Q: The target is an Ltp family lipoprotein from Nocardioides, possibly just one domain of it: MTASQENAIKSAESYLDMSGFSRQGLIDQLSSQYGDDYPRADAIFAVNHLDVDWNAEAVESAESYLDMSGFSRQGLIDQLSSQYGDQYTVAQATYAANKVGL

The starting design is a 93-residue minibinder: SDEEAQKLYVFLEKMAVTALINVEEGIIDAELFRKFAEMIADWMLKLSPELSDEFIEKILSYVDLVPDEEIKKKAEEVVEEFKKKLEEKRAKQ

Predicted complex (target, then binder):
Amino acid sequence: MTASQENAIKSAESYLDMSGFSRQGLIDQLSSQYGDDYPRADAIFAVNHLDVDWNAEAVESAESYLDMSGFSRQGLIDQLSSQYGDQYTVAQATYAANKVGL
Amino acid sequence: SDEEAQKLYVFLEKMAVTALINVEEGIIDAELFRKFAEMIADWMLKLSPELSDEFIEKILSYVDLVPDEEIKKKAEEVVEEFKKKLEEKRAKQ
């Protein structure tokens, strides 16, 4: 592994420890100039290396949304799965809505 | 708790980064960007004063990178509205 790949893994682990992220959302956070500005290939490498449970991340994100405001079931699924939101798959967002009791 | 506050900070940072990426890529326009920025600002009221100040500083550093002056101005306006709300909340404490 390169030093950039190792650092990208450390950054990804830190993000996942603190908040729920979808696969695409975590890649975006790591690789954007508005985030950590890793080369996109290194962000992808880091996310693939960690073998993340994306359903569990979606549940964490759902819990964060419900801590801040009320959501209908469909509203939460839309927020979790939208390109404008967390970018989970619909299946992951649906799993999370079921797990948080909506 | 401090851990819960830090988790909210990272969650809001994630949403802010996503909104900036989307507006720069043309996925959302300036009006929709403003709506997302206002939503994030409303949720920032749950942060401690220290974390709110830190978040504002970080967001303004990202906004400095934005080439589109209309988007930059809208982001700054939302930050100023948030600062006013935060001052009102602190004054009532």

What is the site like?

A: It spans target helices and loops, with aromatic F21, Y34, Y65 and Y84, methionines M18 and M68, and polar residues such as Q33 and D86. Every structure and change in binding here is a prediction, not a measurement.

Q: What do the binder mutations A19L, F36R and W43F do?

A: A19, in helix 1, has no lasting target contact. In helix 2, F36 touches target Y84, and W43 target Y65 and M68. The result is predicted to bind better and becomes the working design. R36 adds a hydrogen bond to target Y84's backbone, F43 also reaches target S69, and L19 stays clear. Binder N22, I27 and L32 gain contacts with Y84 too, which may help, though no mutation is isolated.

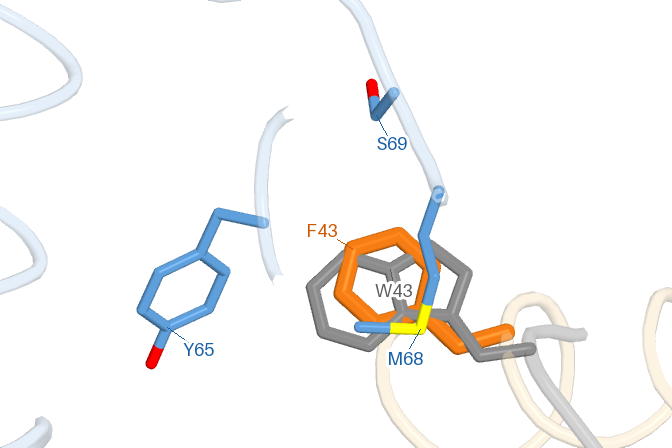
W43F beside target Y65, M68 and S69, with the old side chain gray, the new orange and the target blue. Each close-up shows one of several predicted models, with close polar atoms joined by dashes; a bond that most other predictions lack is treated as absent in the text.

Q: And F43M, replacing that ring against target Y65, M68 and S69?

A: Predicted binding holds level, so F43 stays. Methionine touches only target M68, suggesting that the ring is dispensable.

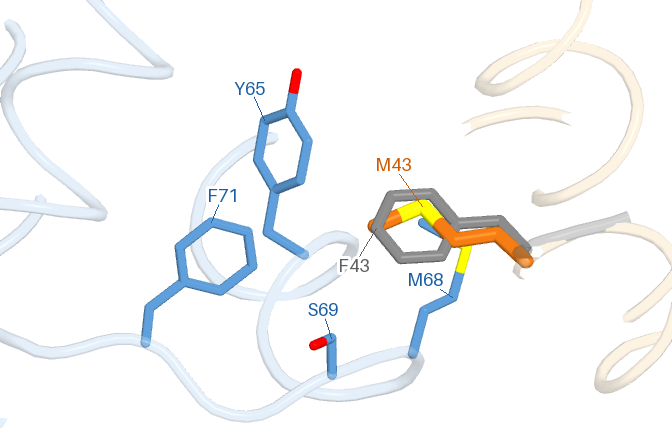
F43M with target Y65, M68, S69 and F71.

Q: What about R36K, F43I and K46F, all in helix 2?

A: R36 and F43 sit as described, while K46 hydrogen-bonds to target M68's backbone. This is a predicted loss, and is dropped. K36 bonds to target Q79 instead of Y84's backbone, and I43 and F46 touch only target M68. Losing the backbone bonds may be the cost.

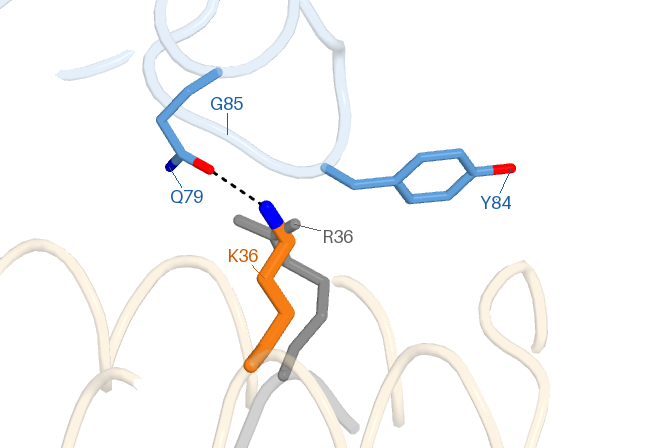
R36K near target Q79, Y84 and G85.

Q: How does Y9F fare?

A: Y9, in helix 1, makes no consistent target contact. The mutant is predicted to bind better and is carried forward. F9 makes none either, so contacts do not explain the gain.

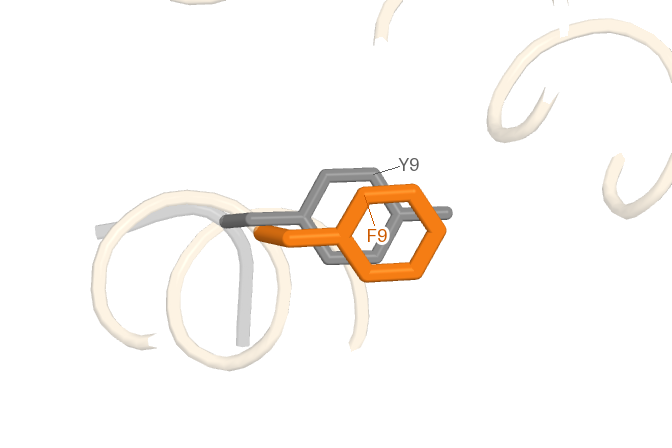
Y9F, with no target residue close enough to draw.

Q: What follows from I21S, E24R and Y62A?

A: In helix 1, I21 meets target D28 and S32, and E24 target Q33 and Y34. Y62, in helix 3, lies against target Y34 and bonds to its backbone. Predicted binding falls, and the working design stands. S21 bonds to target S32 and R24 still bonds to Q33, but A62 loses the backbone bond. The smaller residues probably cover this patch less well.

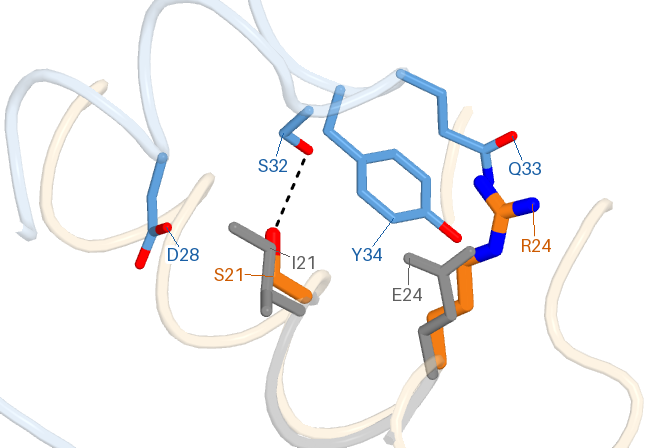
E24R and I21S with target D28, S32, Q33 and Y34.

Q: And E13P, K14H and K46F?

A: In helix 1, E13 grazes target Y15 and Q29, while K14 touches target F21, bonds to G20's backbone and forms a salt bridge with D86. K46 rests on target M68. There is little predicted change, and none is kept. P13 lacks steady contact and F46 retains M68. H14 keeps F21 and gains target G25 and a bond to Q29, perhaps offsetting the lost bridge.

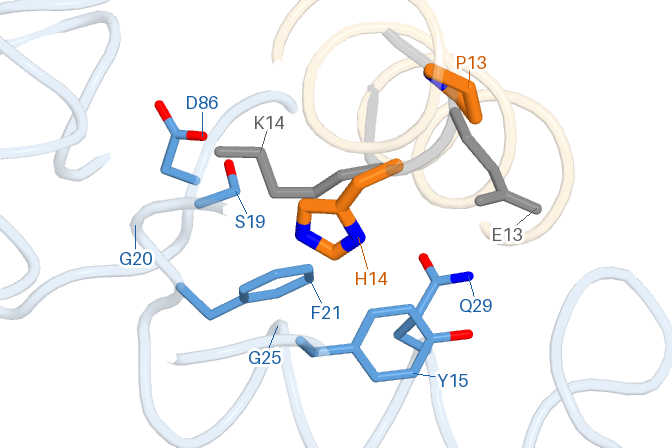
K14H and E13P with target Y15, G20, F21, Q29 and D86.

Q: What happens with V10I, E13Y and R36L?

A: V10, in helix 1, touches target M18 and F21, E13 is peripheral, and R36 bonds to target Q79 and Y84's backbone. A large predicted loss rules the set out. I10 keeps its partners and Y13 bonds to target Y34's backbone, but leucine cannot make arginine's side-chain bonds, a plausible cause.

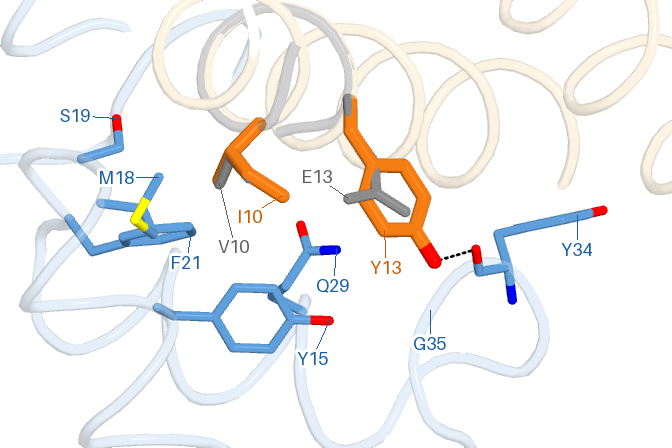
V10I and E13Y near target M18, F21 and Y34.

Q: How about L20Q, I28A and Y62H?

A: L20, in helix 1, and Y62 contact target Y34; I28, in a loop, contacts target Y84. This variant is predicted to bind far worse and is discarded. Q20 and H62 still touch Y34, without the backbone bond, while A28 and binder R36 no longer pack against Y84. Poorer cover of either tyrosine could be responsible.

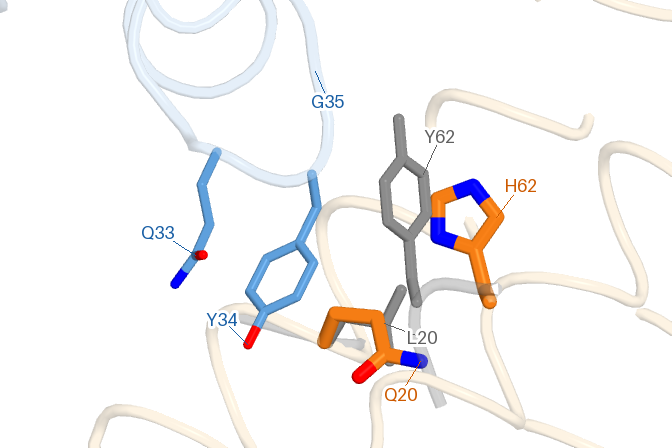
Y62H and L20Q beside target Q33, Y34 and G35.

Q: And V10N, F11Y and I27L?

A: V10 meets target M18 and F21, its neighbor F11 target S64, Y65 and M68, and loop residue I27 target Q83 and Y84. Predicted binding drops sharply, so none is adopted. N10 only brushes M18, Y11 adds bonds to target S61 and D86, and L27 loses Q83 and the backbone bond to Y84. New polar bonds apparently cannot make up for the lost contacts.

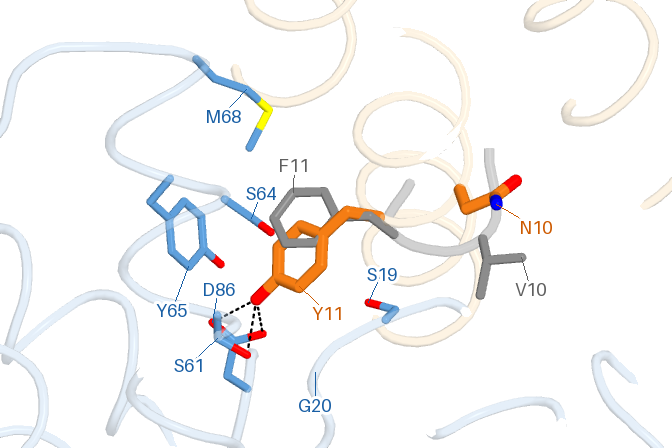
F11Y and V10N with target S61, S64, Y65, M68 and D86.

Q: What does I27T do alone, next to target Q83 and Y84?

A: It is predicted to bind about as well, and I27 remains. Threonine gives up the packing but keeps the backbone bond to Y84, which may matter more.

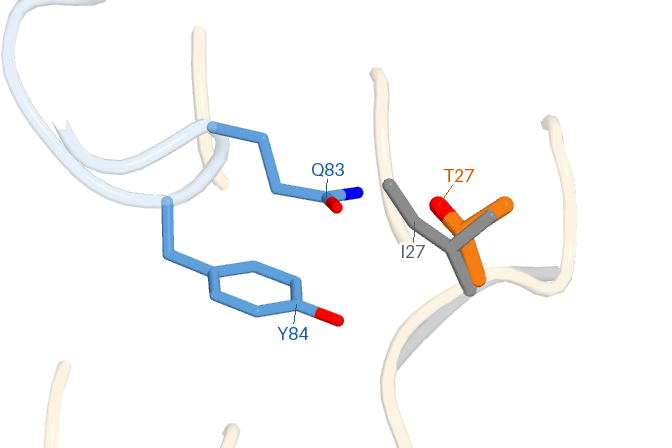
I27T beside target Q83 and Y84.

Q: What about V10L, N22R and I28Q?

A: V10 touches target M18 and F21. N22, in helix 1, bonds to target Q83's backbone and, like I28, touches target Y84. The round brings a predicted loss and is set aside. L10 trades F21 for target Y15 and S19, R22 adds a bond to target Q87, and Q28 swaps packing for a backbone bond to Y84. Reduced nonpolar contact with the rings may explain it.

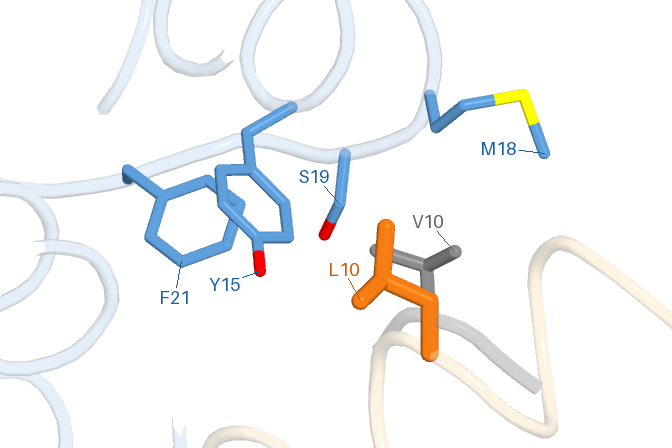
V10L with target Y15, M18, S19 and F21.

Q: And F11V, where the ring meets target S64, Y65 and M68?

A: It is predicted to bind worse, so F11 stays. Valine only skims the target and is probably too short to fill this space.

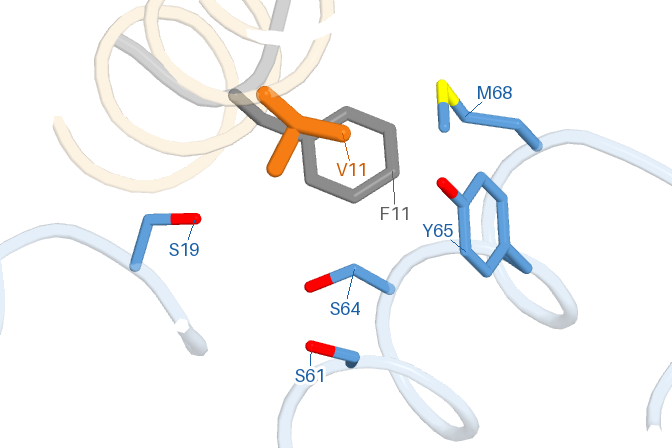
F11V near target S19, S64, Y65 and M68.

Q: How do K14E, E24D and K46I fare?

A: K14 pairs with target D86, E24 bonds to target Q33, and K46 touches target M68. The predicted loss is large, and the working design is unchanged. D24 keeps its bond, and I46 scarcely reaches M68. E14 bonds to target S19 but puts negative charge beside D86, making repulsion a likely contributor.

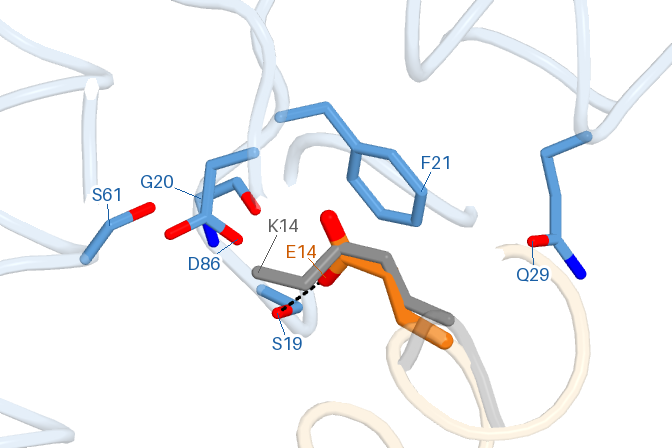
K14E with target S19, G20, F21 and D86.

Q: And E24D alone, against target Q33 and Y34?

A: Predicted binding is essentially unchanged, and E24 stays. Aspartate keeps both partners and adds a bond to Y34. This points to K14E or K46I in the previous round.

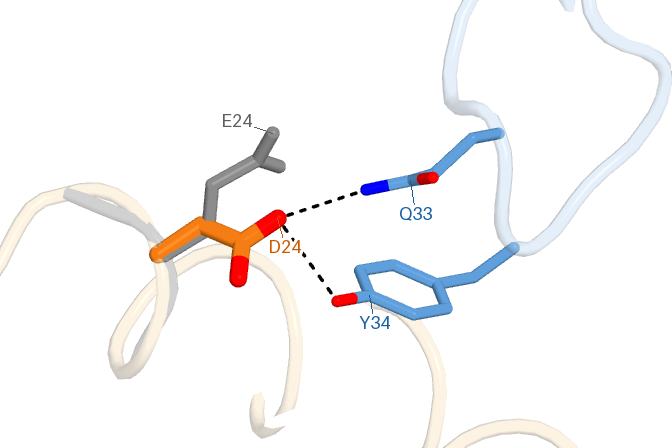
E24D beside target Q33 and Y34.

Q: What comes of I27T, E50Y and L65E?

A: I27 contacts target Q83 and Y84, E50 in helix 2 has no stable target partner, and L65 in helix 3 grazes target Q33. Together they give a predicted gain and enter the working design. T27 keeps the backbone bond, Y50 stays off the target, and E65 lies against target Y34. I27T alone is neutral, so the others may contribute, but neither is isolated.

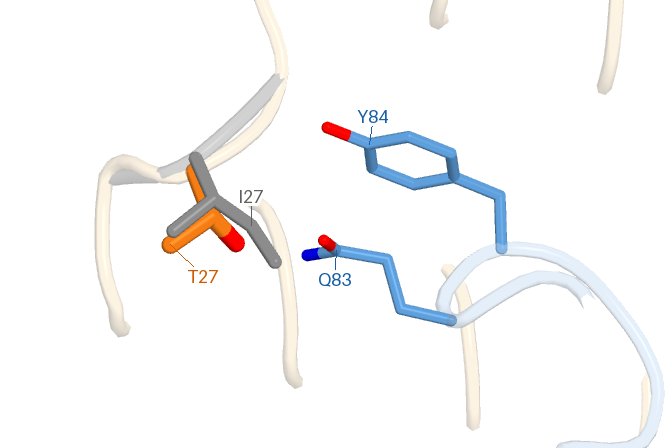
I27T with target Q83 and Y84.

Q: And I28S, L32M and P67K?

A: I28 and helix 2's L32 touch target Y84, while loop residue P67 brushes target Y34. The set is predicted to bind much worse and is dropped. M32 keeps its contact, K67 has none, and S28 hardly reaches Y84. Every replacement of I28 loses that packing and accompanies a predicted loss, suggesting that it matters, though none comes alone.

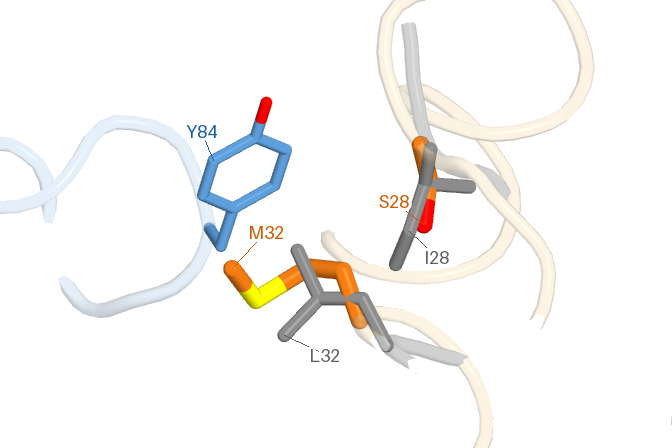
L32M and I28S around target Y84.

Q: Which design is best overall?

A: The one carrying Y9F, A19L, I27T, F36R, W43F, E50Y and L65E, predicted to bind far better than the start: SDEEAQKLFVFLEKMAVTLLINVEEGTIDAELFRKRAEMIADFMLKLSPYLSDEFIEKILSYVDEVPDEEIKKKAEEVVEEFKKKLEEKRAKQ

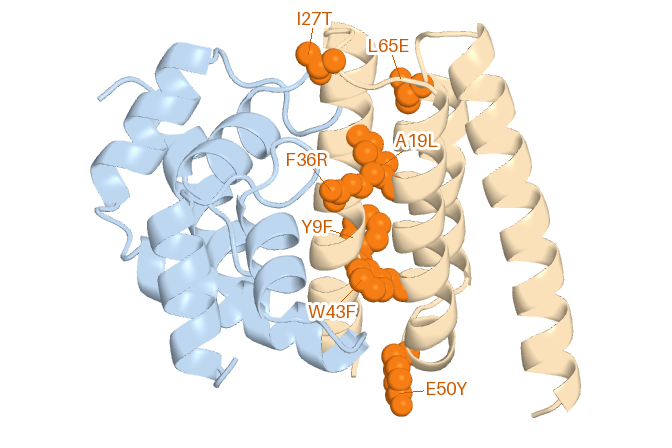
The final complex, target pale blue and binder pale orange, with changed side chains as orange spheres.

Q: What does this target want from a binder?

A: The predictions favor a large nonpolar side chain like F11 against target Y65 and M68. Less directly, through combined mutations, they favor V10 by target M18 and F21, K14 near target D86, I28 and hydrogen-bonding R36 at target Y84, and L20 and Y62 around target Y34. Binder position 9 prefers phenylalanine to tyrosine, while 24 tolerates aspartate, 27 threonine and 43 methionine. They argue against shrinking 11, 28 or 62, putting leucine at 36, or placing an acid at 14.